Substitutions in a minibinder against UreD

The target is the urease accessory protein UreD from Brachybacterium, possibly a single domain of it.

Target sequence: MTRIAVERAAGPVRLHLAPGLLQPRLVSRGGTSAQVALVASGATLLGGDEVAVDVEVGDGCTLGIEDVGGTVAYESTGAPSRFDVRIRLGVGARLIWRAHPFVVTDGADVRRRTAITLGEGAALLLRETLVLGRTGERGGRLATALEARSTSGTPLLIEHLDLDGASPRPGVLGGHRVLDTALLLGRRPPEAPVDPADPVGPRVLHLEQPGAIGRALGASAHATDVAAMMESWAPAVGAGEGGA

Starting minibinder: MKKIIEEKQLFDSLFLRLEFISGPNGPDMLIAKVYDVDDEGKETPRYQLFIYNYKEHDNETIKKLAKLVVYIFKI

The predicted pose of the binder on its target:
């Protein structure tokens, strides 16, 4: 299990980094903040691989995570592969995670789950870029589940998506193969114009409680509107010392 | 308690359903579902979104949510 934990200490924050199929690498740390890079240690994900990432940000701490490269899920010959993320934010804790593309190649079968717990006053900004297939492919199967709750257990948001590139339908990603997402919890994003006439441009859904889901479809996630959206939204989280 | 705001066929066997649920013992929530219906009438979910503590809003606000959901499933 890959583990990234940050907690307050008398001096710089205390970090607990444990490798799994992904390796966390310290980039920098300060009195209340840390920046961590995630690096794949080999070919991942092969069929039946289980990636588990546990992220814990202690009270008043700020954590930035950036993936060093994208992840590619390869053909499954048996059991599906799994990519499980657990995020726990303490009181006033802040996390910005700039994830890189997750590519589900032909013949892959992937179950991806994210569980988020937010303490009082906590904030989260998370990028998720899902790609059905490499160039020239349709893509494999991808089932995603995301759940966000307060530390009291009160649900905030649940989202499930089931995609199958091998069985393309007109209503699957609108014929595109990239679904790019920015998820903000605990804060309102800054007001920014969205072009409603752009049929594939980003859309923003505001949650009832502070938070928003920004989404774009496309052929490529590189330098997309979602990348700019992530940078536009990052100041709302207040992670400027370590992340921006 | 349960109010179906919109239910429509998107393409072939693929359907959209938007629901608002309110109740005395739980938070209000908005639910968006996209599902397949097979020849035997069995529903298989393809997308589900639950937004908790969601107050009932006017139809224009709910249509924005529907457009976001349909955006994922539109050619």
């Amino acid at each position: 299990m890959t583990r990234i934990a940050v907690e307050r200490a008398a001096g710089p924050v205390r970090l607990h980094l444990a490798p799994g199929l992904l390796q966390p690498r310290l980039v920098s740390r300060g009195g209340t903040s840390a920046q961590v890079a995630l690096v794949a240690s080999g070919a991942t994900l092969l069929g039946g691989d289980e990636v588990a990432v546990d992220v814990e940000v202690g009270d008043g701490c700020t954590l930035g995570i950036e993936d060093v490269g994208g992840t590619v899920a390869y053909e499954s010959t048996g059991a599906p592969s799994r990519f499980d993320v657990r995020i726990r934010l303490g009181v006033g804790a802040r996390l910005i995670w700039r994830a890189h593309p997750f590519v589900v190649t032909d013949g892959a079968d992937v179950r991806r789950r994210t569980a988020i717990t937010l303490g009082e006053g906590a904030a989260l900004l998370l990028r998720e870029t899902l790609v059905l297939g490499r160039t020239g492919e349709r893509g494999g199967r991808l089932a995603t589940a995301l759940e966000a709750r307060s530390t009291s257990g009160t649900p905030l948001l649940i989202e499930h998506l089931d995609l199958d590139g091998a069985s393309p339908r007109p209503g699957v990603l609108g014929g595109h193969r990239v679904l790019d997402t920015a998820l903000l919890l605990g804060r309102r994003p800054p007001e920014a114009p969205v072009d409603p006439a752009d049929p594939v441009g980003p859309r923003v859904l505001h949650l009832e409680q502070p938070g928003a889901i920004g989404r774009a479809l496309g052929a490529s996630a590189h330098a997309t509107d979602v990348a700019a959206m992530m940078e536009s939204w990052a100041p709302a989280v207040g992670a400027g010392e370590g992340g921006a | 308690m349960k109010k179906i705001i919109e239910e429509k066929q998107l393409f072939d066997s693929l359907f959209l359903r938007l629901e608002f649920i309110s109740g005395p013992n739980g938070p209000d929530m908005l639910i968006a579902k996209v599902y397949d219906v097979d020849d035997e009438g069995k529903e298989t979910p393809r997308y589900q979104l639950f937004i908790y503590n969601y107050k009932e809003h006017d139809n224009e606000t709910i249509k924005k949510l529907a457009k976001l959901v349909v955006y994922i499933f539109k050619i």

Every structure here is a prediction, and every binding outcome is inferred from those predictions without any measurement.

Round 1 applies Lys8Glu/Gln48Glu to the starting design, and the variant is predicted to bind much more weakly. In the binder, Lys8 has no steady target contact, while Gln48, on the fourth strand, pairs backbone to backbone with the target's His160. The variant cannot be placed reliably on the target. Both substitutions add negative charge, but the contacts do not explain the loss.

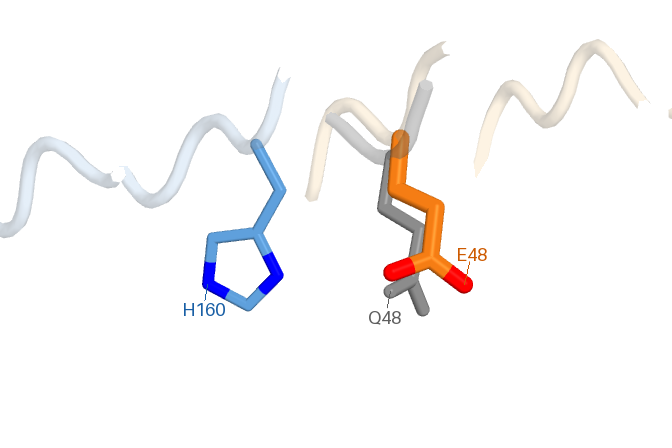
Gln48Glu beside the target's His160, with the old side chain in gray, the new one in orange and target residues in blue. Dashes in these pictures mark polar contacts in a single prediction; a bond that most other predictions lack is treated as absent in the text.

Round 2, Tyr47Asn/Leu49Ile, is predicted to be very harmful. Both binder residues originally rest against the target's Glu159, and Tyr47 also hydrogen-bonds to it and touches target Leu161. No dependable binding arrangement emerges afterwards. The short asparagine probably cannot cover the same surface as a tyrosine ring, though the isoleucine may share the blame.

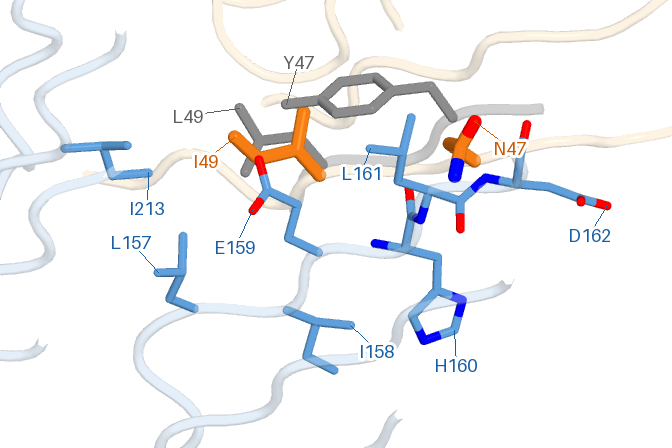
Tyr47Asn/Leu49Ile laid onto the earlier design's pose, along target residues Leu157 to Asp162 and Ile213.

With Phe50Val in round 3, the binder is predicted to bind more tightly. Valine keeps both the backbone pairing and the packing against the target's Ile158. Elsewhere, binder Phe11 gains contact with target Arg169 and Gly171, and binder Tyr52 with target Leu157. Valine suits β-strands, and its smaller size may let the partners settle together. This variant becomes the current lead.

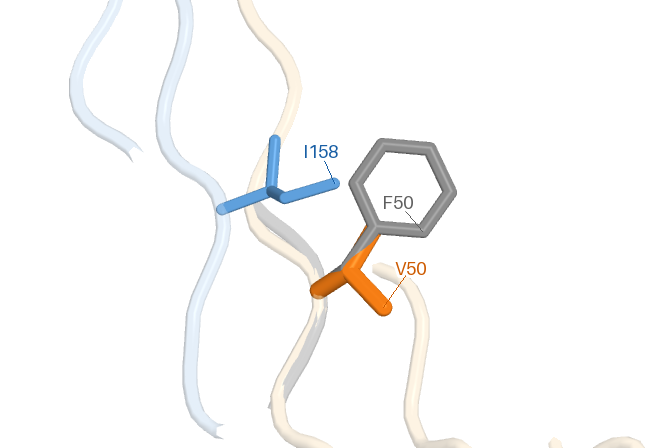
Phe50Val next to the target's Ile158.

Round 4 brings Asn53His, which is predicted to be harmless but no help. The asparagine, in a binder loop, only grazes the target, whereas histidine lies against target Thr154 and Gln209 and hydrogen-bonds to the backbone of Pro155. Binder Phe11 loses target Arg169, however. New contacts need not add up to a gain, and the lead is unchanged.

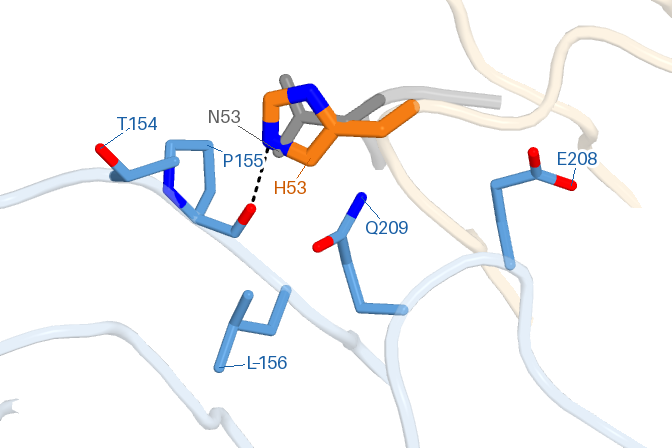
Asn53His among the target's Thr154, Pro155, Leu156, Glu208 and Gln209.

In round 5, Phe11Tyr/Phe73Leu is predicted to weaken binding. Binder Phe11 covers the target loop from Arg169 to Gly171, but tyrosine keeps only Pro170. On the binder's helix, Phe73 touches target Val172, while leucine merely brushes Leu173. Thinner packing on this loop is a plausible cause, though the two effects cannot be separated.

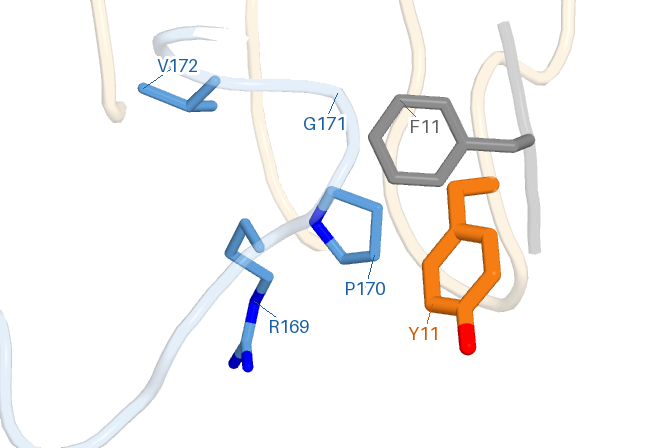
Phe11Tyr against the target loop from Arg169 to Val172.

Arg46Ile, in round 6, leaves predicted binding about the same. The binder's backbone still pairs with target Asp162, and isoleucine packs against target Arg169 where two positive charges were close together. Any relief may be offset by binder Phe11 losing that same arginine. The substitution is not kept.

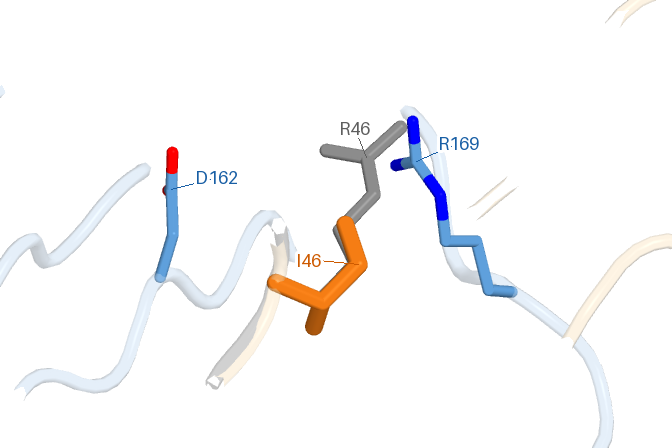
Arg46Ile near the target's Asp162 and Arg169.

The round 7 variant, Lys55Phe/Leu65Arg, is predicted to bind far more weakly. Binder Phe55 leans on target Glu208, which the lysine hardly reached. Binder Arg65 forms a salt bridge with that glutamate but gives up leucine's packing on target Leu205, and the backbone bond from binder Ile72 to target Leu173 disappears. A charge in this hydrophobic contact may unseat the helix, though Phe55 could also contribute.

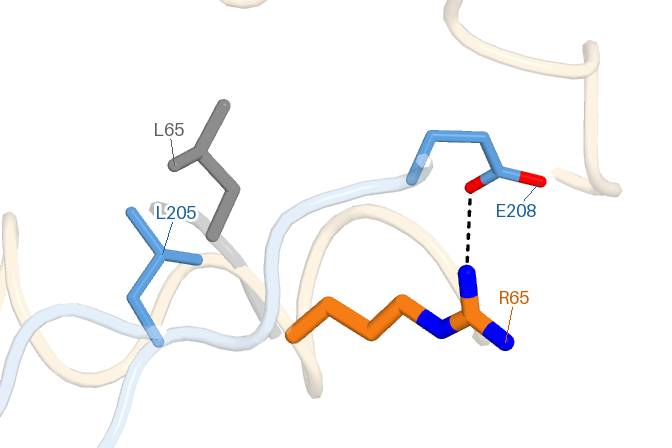
Leu65Arg with the target's Leu205 and Glu208.

Round 8 tries Ile72Thr/Phe73Val, and the prediction is weaker binding. Binder Thr72 still touches target Arg215 and adds a hydrogen bond to it, but the backbone bond to target Leu173 is lost. Binder Val73 only skims the loop where phenylalanine met target Val172, and binder Phe11 loses some packing too. The end of the helix seems to prefer the larger hydrophobic pair.

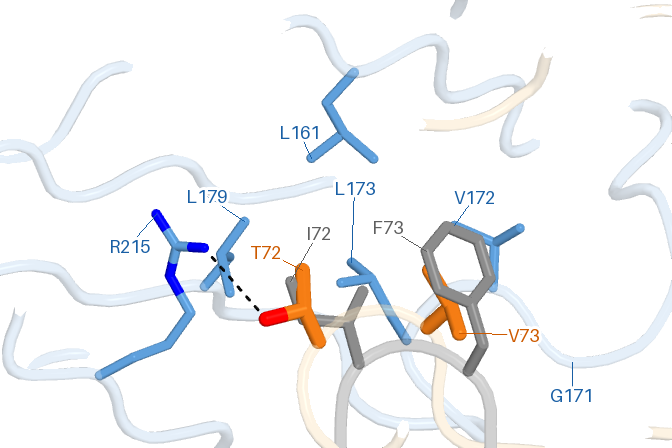
Ile72Thr/Phe73Val near the target's Leu161, Gly171 to Leu173, Leu179 and Arg215.

Tyr47Pro/Ile72Leu, in round 9, is predicted to do severe harm. With no reliable placement for the variant, neither binder Tyr47's hold on target Glu159 and Leu161 nor binder Ile72's on target Leu173 and Arg215 can be traced. Proline removes the aromatic ring and can distort a strand. This echoes round 2, although again Tyr47 is not changed alone.

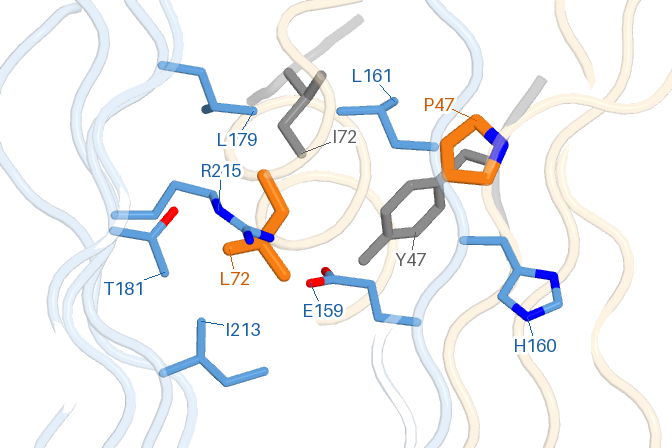
Tyr47Pro/Ile72Leu laid onto the earlier design's pose, with target residues including Glu159, Leu161 and Arg215.

For Asn53Ser/Tyr54Asp in round 10, binding is predicted to be weaker. Binder Ser53 picks up target Glu208, but Asp54 has no steady contact where the tyrosine rested on that glutamate. Binder Tyr52 also loses its backbone bond to target Leu156. Repulsion between the two acidic side chains may disturb the loop.

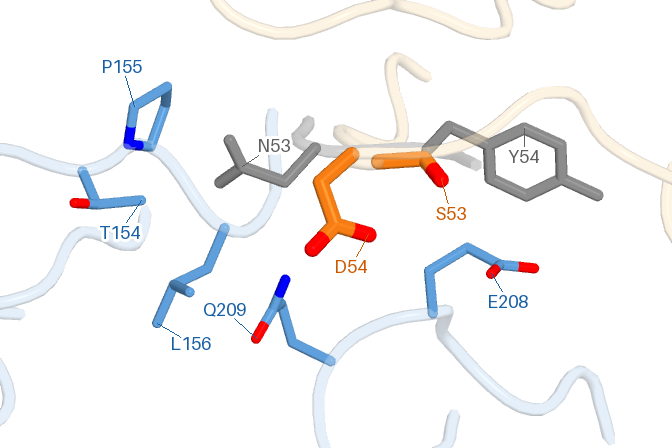
Asn53Ser/Tyr54Asp near the target's Thr154 to Leu156, Glu208 and Gln209.

Round 11 introduces Tyr52Pro/Lys64Glu, a pair predicted to be helpful. At the end of the binder's strand, proline keeps the packing on target Pro155 to Leu157, while giving up Ile158 and the backbone bond to Leu156. On the helix, Glu64 replaces a lysine with no steady contact, lies against target Leu205 and His206, and hydrogen-bonds to both the backbone and side chain of His206. That new anchor may outweigh the lost bond, but neither substitution is isolated. Both enter the current lead.

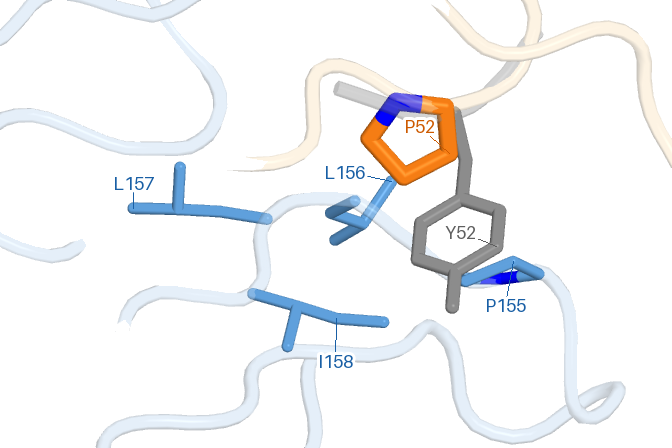
Tyr52Pro beside target residues Pro155 to Ile158.

Asp36Leu is predicted to be neutral in round 12. A salt bridge from the binder's third strand to target Arg169 becomes a packing contact, and binder Ser13 loses its hydrogen bond to the same arginine. These polar links may be worth little, as often happens where water competes for them. The lead keeps Asp36.

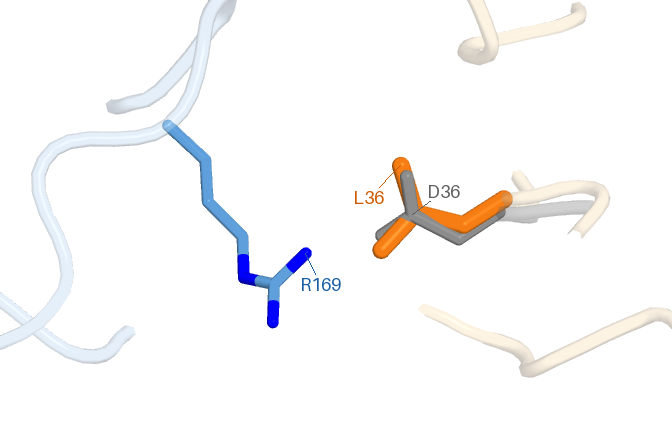
Asp36Leu next to the target's Arg169.

In round 13, Gln48Glu/Tyr71Leu is predicted to bind more tightly. Binder Glu48 retains the backbone pairing with target His160. Binder Leu71 gives up tyrosine's hydrogen bonds to the backbone of target Val200, Gly201 and Leu217, yet still packs against Val200, Arg203, Ala216 and Leu217 and adds Arg215. Binder Lys74 and Ile75 now reach target Pro199 and Pro170, respectively, suggesting that the helix end seats better.

Credit cannot be divided, and both substitutions join the current lead. Since Glu48 is tolerated here, suspicion for round 1 shifts toward Lys8Glu, although the surrounding design has changed.

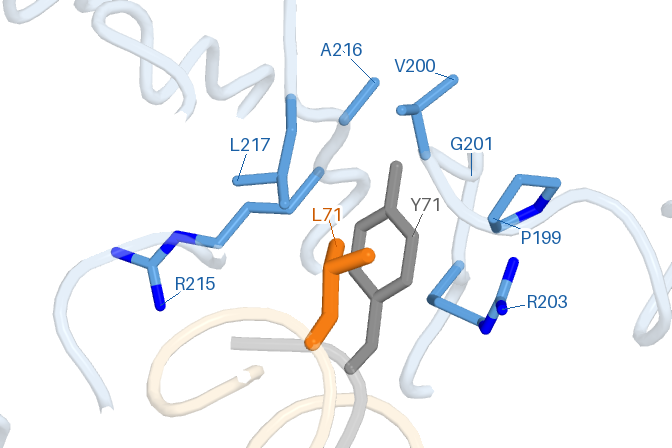
Tyr71Leu among the target's Pro199 to Gly201, Arg203 and Arg215 to Leu217.

Round 14, Val50Tyr/Leu65Met, is predicted to be harmful. Binder Tyr50 makes the same kinds of contact with target Ile158 as valine, while binder Met65 has only a faint touch on target Leu205, where leucine packed. Binder Leu49, Glu64 and Lys74 each lose a contact as well. Either substitution could be responsible.

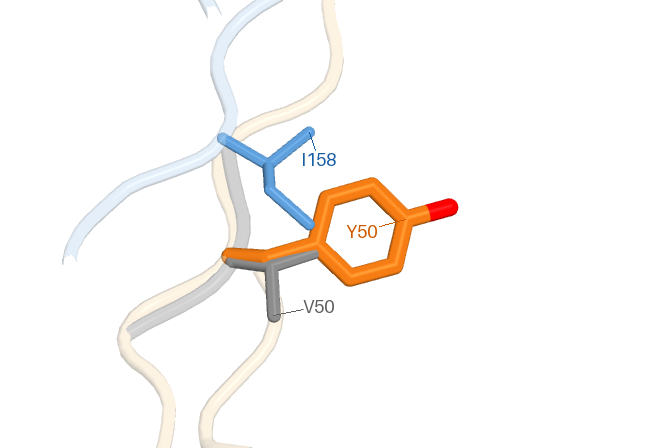
Val50Tyr beside the target's Ile158.

Predicted binding hardly moves with Asp36Leu/Ile75Asn in round 15. Binder position 36 is now marginal to the interface with either side chain. At the binder's tip, asparagine abandons isoleucine's contact with target Pro170 and just grazes Gly174. That terminal packing appears dispensable, and the lead stays as it is.

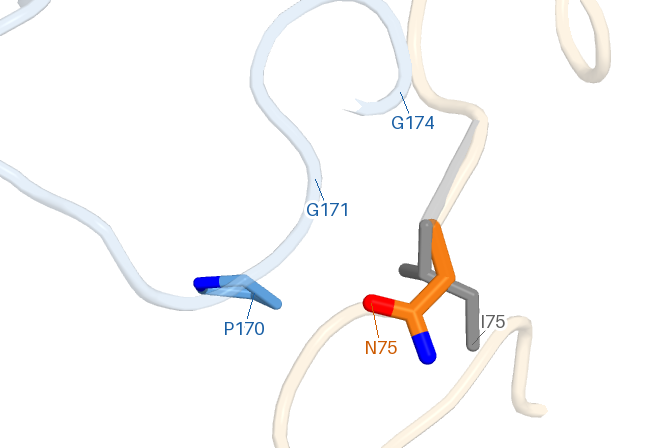
Ile75Asn near the target's Pro170, Gly171 and Gly174.

Round 16 makes Phe11Glu/Arg46Tyr, which is predicted to bind much more weakly. Binder Glu11 still touches target Pro170 and gains a hydrogen bond to the backbone of Gly171, while binder Tyr46 loses arginine's bond to that glycine and packs on target Arg169. Farther away, binder Glu64 loses its hold on target His206. Since position 46 accepted isoleucine earlier, replacing the hydrophobic Phe11 with a charge is the likelier cause, though this is unproven.

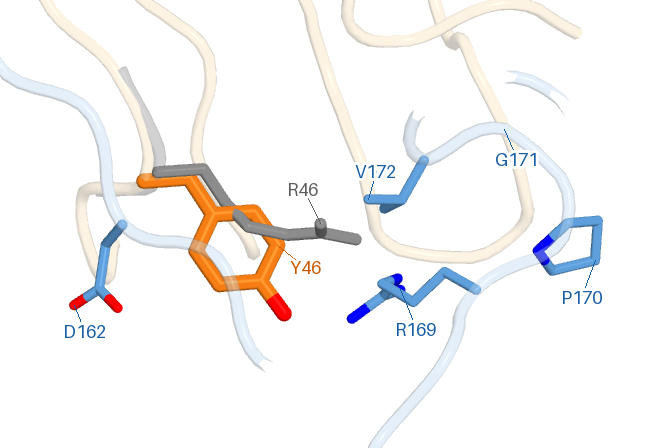
Arg46Tyr with the target's Asp162 and Arg169 to Val172.

Leu65Met/Ile75Asn, in round 17, is predicted to be harmless, with no gain. Binder Met65 loosens the contact with target Leu205 and binder Asn75 leaves target Pro170, while binder Ile51 gains target Leu207 and Glu208, perhaps compensating. The pair is not adopted, but it suggests that methionine was not the main problem in round 14.

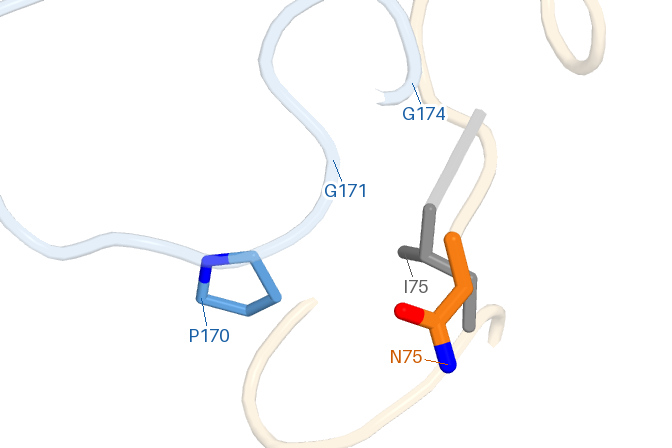
Ile75Asn shown with target residues Pro170, Gly171 and Gly174.

Round 18 tests Val50Tyr alone, and it is predicted to bind more weakly. Pairing and packing with target Ile158 persist, so the local contacts do not explain the drop. Elsewhere, binder Arg46 comes close to the like-charged target Arg169, and binder Lys74 loses packing on target Gly174. Valine has now outperformed both phenylalanine and tyrosine, suggesting that a bulky ring here shifts the wider interface.

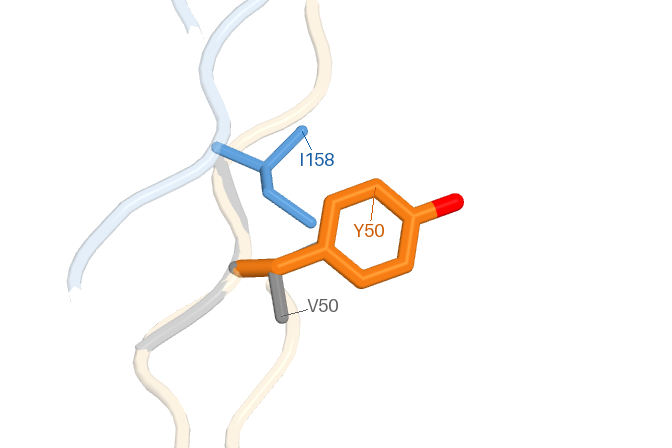
Val50Tyr against the target's Ile158.

The best design is therefore the lead from round 13. It carries Gln48Glu/Phe50Val/Tyr52Pro/Lys64Glu/Tyr71Leu, has a confidently modelled interface, and is predicted to bind much more tightly than the start.

Final minibinder: MKKIIEEKQLFDSLFLRLEFISGPNGPDMLIAKVYDVDDEGKETPRYELVIPNYKEHDNETIKELAKLVVLIFKI

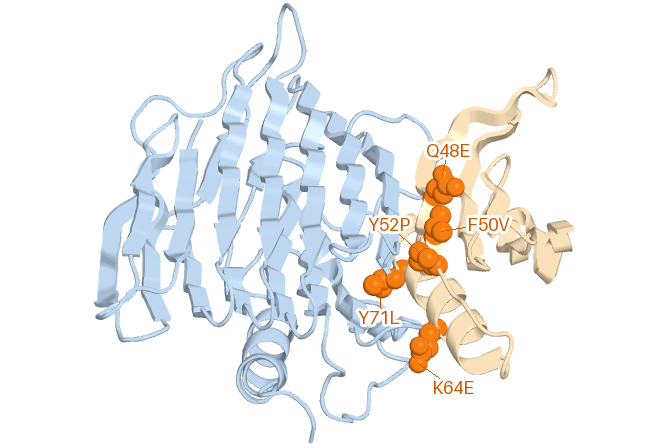
The whole final complex, with the target in pale blue, the binder in pale orange and side chains that differ from the start as orange spheres.

For this target, the predictions favor a binder strand that pairs through positions 46, 48 and 50 with target Asp162, His160 and Ile158. Along that strand they favor tyrosine at 47, over target Glu159 and Leu161, and a compact valine at 50. Proline fits at the strand's end, position 52, when accompanied by Glu64 on the helix bonding to target His206.

They also favor a hydrophobic helix face, with binder Leu65 and Leu68 on target Leu205, Leu71 against target Val200 and Arg215 to Leu217, and large nonpolar residues at 72 and 73. Binder Phe11 is best left on target Pro170, while positions 36 and 75 are forgiving.

The changes to avoid are aromatic rings at binder position 50 and, on the less certain evidence of paired substitutions, losing Tyr47, shrinking 72 and 73, or placing charge at 11 or 65 and acids at 8 or 54. An extra hydrogen bond or salt bridge does not by itself promise tighter predicted binding, especially when it costs hydrophobic packing.